User: What chemical problem does this site pose? The target is a CHRD domain-containing protein from Alteromonadaceae, possibly just one domain of it, and the binder is an 88-residue minibinder.

Target: MRKHYLLLLSALLTTPLVINQAMAHGNTEPVHGGVVKIVGEYSFEMKAQGKEVSVWVFYDGEPLNASDLQLRLKVKGKGRKEVVTIPAREANEFTGPLDLAGIEQVLAMLTLEDGVSKIVGKYKL

Starting binder: GKLRRMSFEELRERYGDELRDIFEMEDDYSPEEAARMVEEMEADPEAYHEALQKDPDVEKYTFTDDDGNIVEFFVDDDGNIFVFLDQQ

A model of the two together, with the target as the first chain:
Amino acid sequence: MRKHYLLLLSALLTTPLVINQAMAHGNTEPVHGGVVKIVGEYSFEMKAQGKEVSVWVFYDGEPLNASDLQLRLKVKGKGRKEVVTIPAREANEFTGPLDLAGIEQVLAMLTLEDGVSKIVGKYKL
Amino acid sequence: GKLRRMSFEELRERYGDELRDIFEMEDDYSPEEAARMVEEMEADPEAYHEALQKDPDVEKYTFTDDDGNIVEFFVDDDGNIFVFLDQQ
Repeated sequence: MRKHYLLLLSALLTTPLVINQAMAHGNTEPVHGGVVKIVGEYSFEMKAQGKEVSVWVFYDGEPLNASDLQLRLKVKGKGRKEVVTIPAREANEFTGPLDLAGIEQVLAMLTLEDGVSKIVGKYKL
Repeated sequence: GKLRRMSFEELRERYGDELRDIFEMEDDYSPEEAARMVEEMEADPEAYHEALQKDPDVEKYTFTDDDGNIVEFFVDDDGNIFVFLDQQ
């Protein structure tokens, strides 16, 4: 009895009452083992594997539909500067060829469904 | 966070590299158009911000600085730039 009461009390003390949506927003933990960048309610997760780059996009922690959106990456470093459109894949994933060797910065620009709203995340490598 | 309007001078001083990088991605980058400013102070920045967000002819850019502040700027079809900061 006392052990169960203490466990219940401990759960109450370690789970503060949070009513705002901020706790449901930005998830800083990567889902795919990449690097997360939060921009307001939006977030990016970017992961490079060999000569490919993957980016997963979220709104308020929920996956967006990549097929409705456009992703461009601008990469800079060691004399390279280029902008690449990364194709949409299933769900919230964009994946395409891009070699990040020697790159010092990646600017991710996500164009939303309206075609005029852009969410910009900056990675310093 | 508290929304406030940012002057173009403050945007250029604090975020000039980001501004340049963003405009270079748009393929029709124009330094003259990017340098235009709207100097009028709005009495109600939240209402003006909402109006700009709904305008289909206004391009909208959102980024987060190194301190976690959300910076939004809007560019109308005349090249006027409106800047808002949502301090975190």

Reply: The site is mostly strands, with positively charged side chains surrounding a hydrophobic patch. A binder has to accommodate the charges, the greasy surface and an exposed backbone edge together. All structures and outcomes here are computed, so each verdict reflects a prediction, with no assay behind it.

User: What happens if the binder's Met6 goes to Leu and Met41 to Gln?

Reply: This candidate outperforms the start in silico and becomes the current lead. Neither position contacts the target steadily, before or after. Elsewhere, binder Asp21 trades its salt bridge with target Lys74 for one with Lys122, but the cause of the gain is unclear.

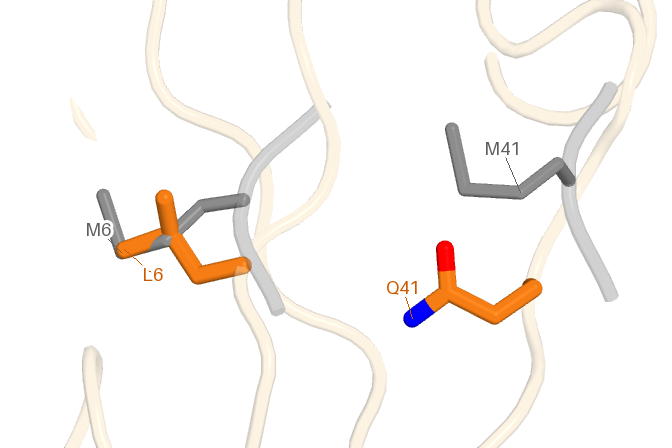
Met6 to Leu and Met41 to Gln, with old side chains gray and new ones orange; target residues, blue in close-ups, are too distant to appear. Each close-up shows one of several predicted models, with close polar atoms joined by dashes; the description keeps to bonds found in a majority of the models.

User: How about Glu26 to Tyr with Tyr61 to Phe?

Reply: It ranks far worse than the current lead. Glu26 forms salt bridges with target Arg72 and Lys74, whereas neutral tyrosine only grazes target Lys118. Phe61 still rests against the target's Met109 and Lys118 but loses Val120, and the binder shifts. Either change could be responsible.

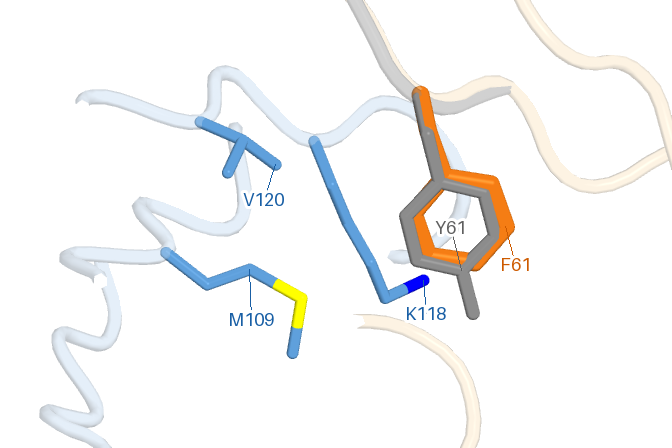
Tyr61 to Phe, beside target Met109, Lys118 and Val120.

User: And Glu9 to Asp with Glu26 to Asp?

Reply: The result is a better predicted binder, and both changes carry forward. Position 9 stays clear of the target, while the shorter Asp26 gives up glutamate's salt bridges. The contacts don't explain the improvement, though they suggest those bridges are dispensable.

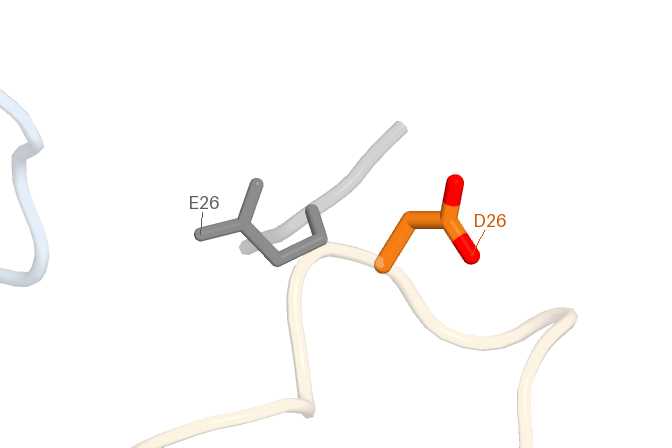
Glu26 to Asp, with the old binder laid onto the new pose and no target residue close enough to draw.

User: What about Glu18 to Phe and Glu24 to Gln?

Reply: That pair underperforms in silico by a wide margin. Phe18 lies against target Leu107, Val120 and Lys122, but the salt bridge from Glu18 to Lys122 disappears, as does Asp21's. Position 24 makes only glancing contact either way. Hydrophobic packing may be poor compensation for removing acids near so many lysines.

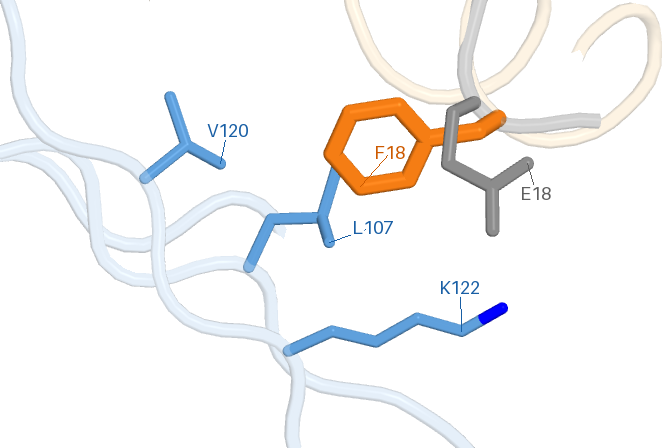
Glu18 to Phe, with target Leu107, Val120 and Lys122.

User: Suppose Asp21 goes to Glu and Glu59 to Asp?

Reply: Predicted binding is much poorer. Asp59 retains the salt bridge to target Lys118. Glu21 keeps its links to the target's Lys74, Lys76 and Gln105, but loses the Lys122 bridge and the packing against Leu107. With charge unchanged, side-chain length seems to matter, perhaps mainly at 21.

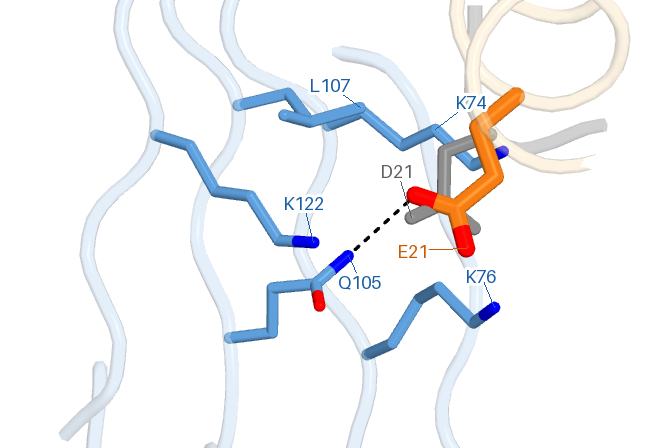
Asp21 to Glu, among target Lys74, Lys76, Gln105, Leu107 and Lys122.

User: How do Tyr61 to Arg and Thr62 to Met fare?

Reply: They rank far worse, and the binder cannot be placed reliably. In the current lead, Tyr61 covers target Met109, Lys118 and Val120, while Thr62 pairs backbone to backbone with the latter two. Arginine plausibly disrupts this strand by replacing a flat ring with positive charge beside a lysine, though methionine may contribute.

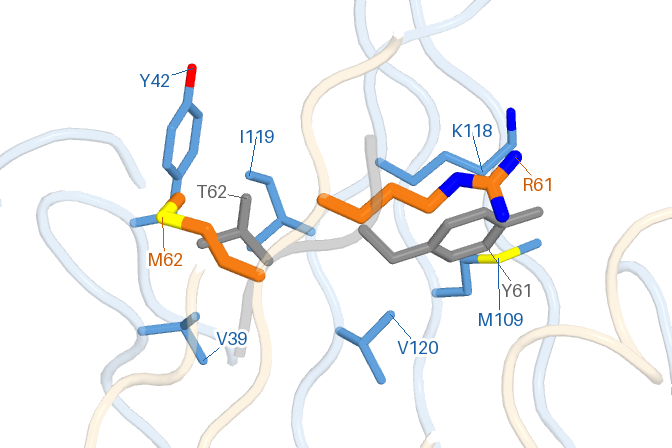
Tyr61 to Arg and Thr62 to Met, near target Met109, Lys118, Ile119 and Val120.

User: What of Asp21 to Trp with Lys60 to Tyr?

Reply: This is a much poorer predicted binder, with no dependable placement. Tryptophan cannot reproduce Asp21's salt bridges to target Lys76 and Lys122, and may crowd them. Lys60 binds target Val116 and Lys118 through its backbone, which tyrosine could in principle do too, so suspicion leans toward position 21.

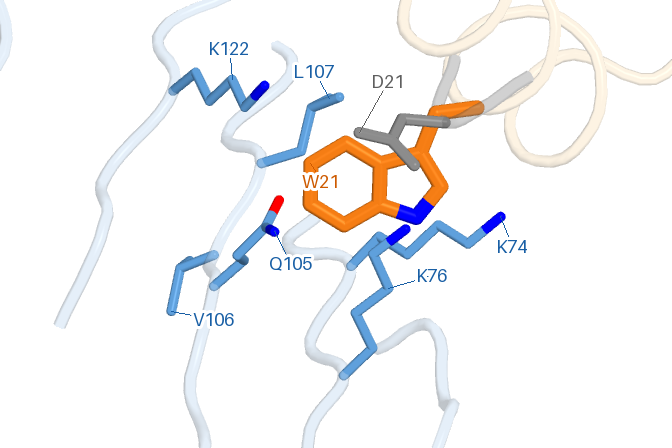
Asp21 to Trp, surrounded by target Lys74, Lys76, Gln105, Leu107 and Lys122.

User: And Phe23 to Met plus Glu24 to Lys?

Reply: In silico, the candidate underperforms badly. Both original residues just brush target Lys74, and neither replacement holds a contact. Nearby, binder Ile22 loses its backbone hydrogen bond to that lysine. Reversing the charge at 24 may make this positive surface repel the loop.

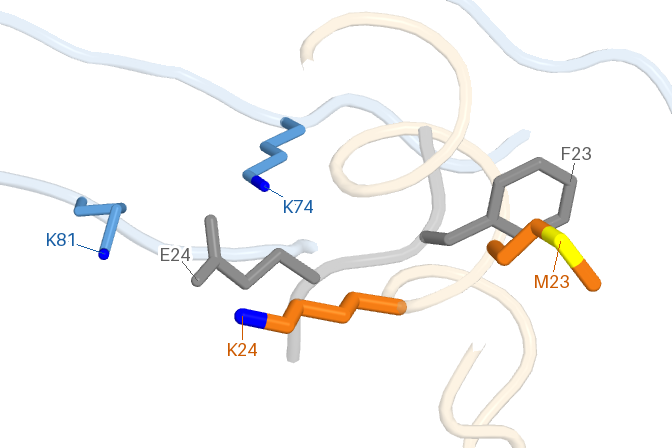
Phe23 to Met and Glu24 to Lys, near target Lys74 and Lys81.

User: What if the binder's Arg5 becomes Gln and its Val83 becomes Ala?

Reply: The candidate ranks better and takes over as the current lead. Neither position has a lasting target contact in either form. Removing a positive charge might suit this basic site, but the contacts offer no explanation.

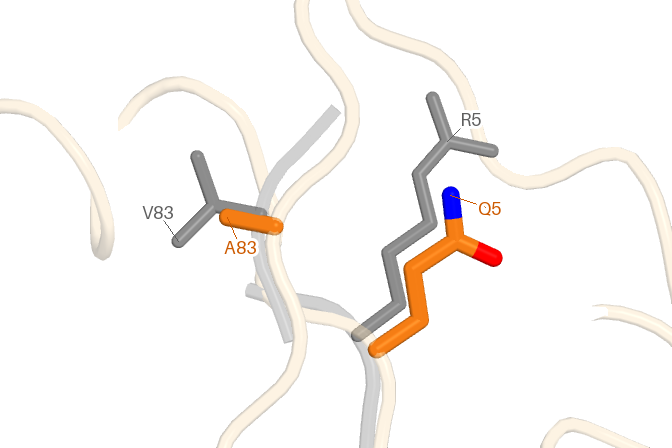
Binder Arg5 to Gln and Val83 to Ala, with no target residue near enough to show.

User: How about Ala34 to Val and His49 to Phe?

Reply: Together they make a poorer predicted binder. These helix positions stay off the interface, yet binder Asp21 loses its links to target Gln105 and Lys122 and gains a bridge to Lys74. The larger side chains may subtly reshape the binder.

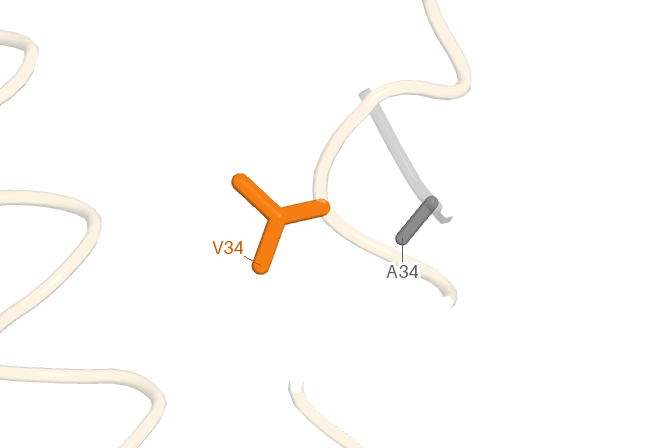
Ala34 to Val, with no target residue within drawing range.

User: And Ala51 to Lys with Thr64 to Val?

Reply: The ranking is essentially unchanged, so the current lead stays. Position 51 makes no steady contact. Valine lacks the hydroxyl that lets Thr64 hydrogen-bond to the backbone of target Ile38, but it nestles against target Val39, possibly an even trade.

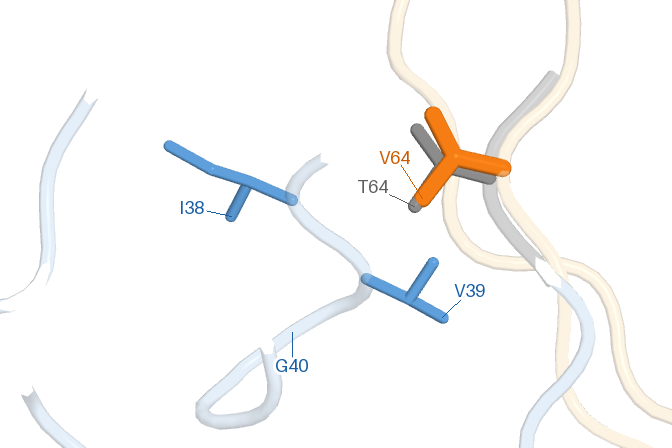
Thr64 to Val, beside target Ile38, Val39 and Gly40.

User: What does Phe23 to Val with Tyr61 to Phe do?

Reply: It ranks far worse, leaving the binding position uncertain. Phe23 only skims target Lys74, while Tyr61 sits on the target's Met109, Lys118 and Val120. Both candidates with Phe61 fare poorly, hinting that the hydroxyl matters, but both also carry another change.

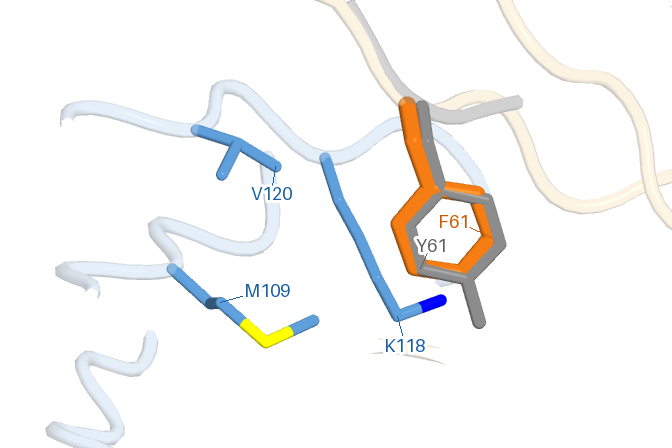
Tyr61 to Phe, laid onto the current lead's pose by target Met109, Lys118 and Val120.

User: What about Asp21 to Arg and Met25 to Tyr?

Reply: Predicted binding falls sharply, and no trustworthy arrangement emerges. Arginine would bring positive charge where Asp21 bridges target Lys76 and Lys122. A rigid tyrosine may also fit poorly where flexible Met25 lies along target Lys81, Glu82 and Val83.

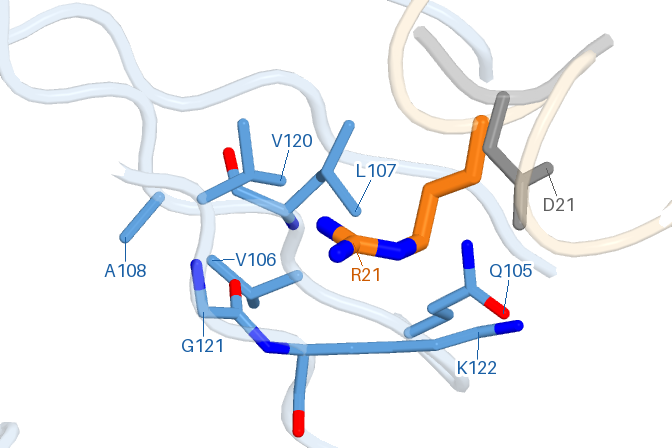
Asp21 to Arg, laid onto the current lead's pose near target Gln105, Leu107 and Lys122.

User: And Glu24 to Tyr with Tyr61 to Trp?

Reply: This candidate greatly underperforms in silico and docks differently. In the current lead, Glu24 has a salt bridge to target Lys81 and a backbone hydrogen bond to Lys74; Tyr24 merely grazes target Val39 and Val120. Trp61 keeps target Lys118 but loses Met109 and Val120, suggesting that the larger ring fits badly.

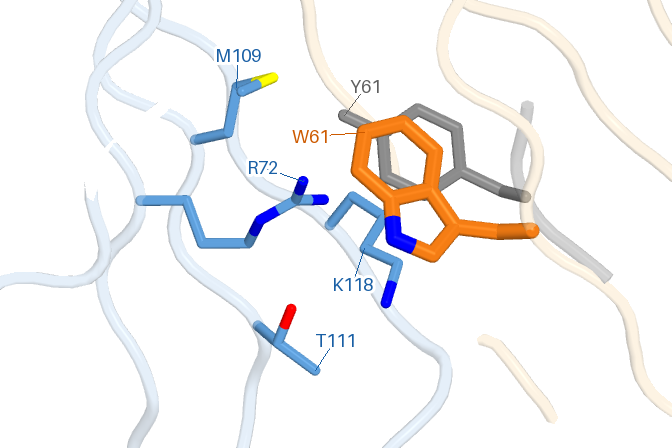
Tyr61 to Trp, with the old binder laid onto the new pose, near target Arg72, Met109, Thr111 and Lys118.

User: How do Asp21 to Pro and Glu24 to Arg compare?

Reply: They give a far poorer predicted binder with no credible placement. The acids facing target Lys76, Lys122 and Lys81 are gone. Proline may also distort the helix, and arginine probably meets repulsion.

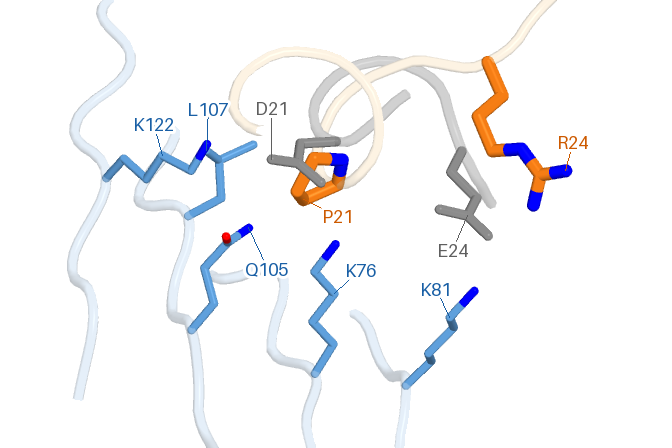
Asp21 to Pro and Glu24 to Arg, laid onto the current lead's pose near target Lys76, Lys81 and Lys122.

User: What about Glu24 to Tyr with Thr62 to Trp?

Reply: It ranks worse. Tyr24 loses glutamate's hold on target Lys74 and Lys81. Trp62 preserves the backbone pairing with target Lys118 and Val120 and adds packing against Ser117 and Ile119. The lost acid may therefore be the cost, though neither change appears alone.

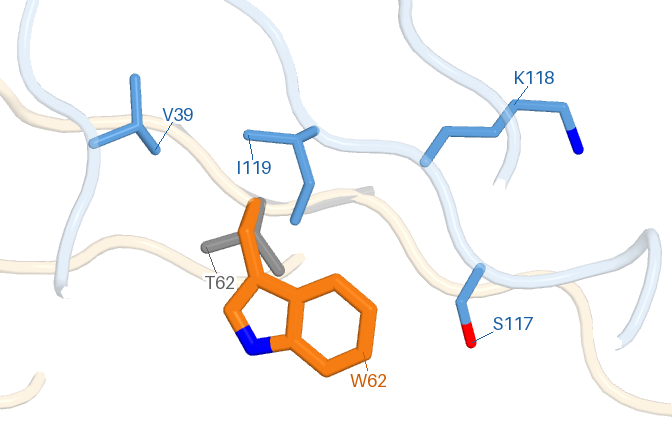
Thr62 to Trp, beside target Val39, Ser117, Lys118 and Ile119.

User: Which design is best overall?

Reply: The one combining Met6 to Leu, Met41 to Gln, Glu9 to Asp, Glu26 to Asp, Arg5 to Gln and Val83 to Ala. It ranks far better than the start, with a confidently predicted interface. Among the changed residues, only Asp26 contacts the target, forming a salt bridge with Arg72 in this complex.

Final binder: GKLRQLSFDELRERYGDELRDIFEMDDDYSPEEAARMVEEQEADPEAYHEALQKDPDVEKYTFTDDDGNIVEFFVDDDGNIFAFLDQQ

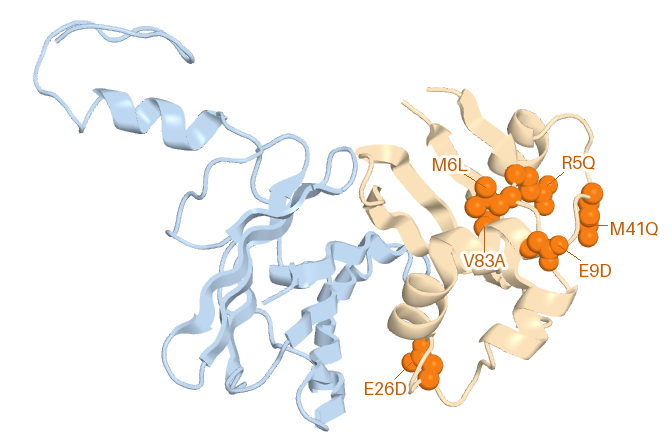
The whole final complex, with the target pale blue, the binder pale orange and side chains that differ from the start as orange spheres.

User: So what does this target want from a binder?

Reply: The predictions favor acids facing the target's positive charges: binder Glu18 at Lys122, a short Asp21 between Lys76 and Lys122, Glu24 at Lys81, Asp26 at Arg72 and Glu59 at Lys118. They also favor binder residues 60 and 62 pairing their backbones with the target's edge strand. Hydrophobic contact comes from binder Tyr61 over target Met109 and Val120, Ile22 and Phe63 against Val120, and Met25 against Val83. Binder position 64 appears to accept threonine or valine.

The predictions argue against positive or bulky residues at binder positions 21 and 24, and against replacing Tyr61 or Glu18. Because every change comes paired with another, these preferences remain inferences.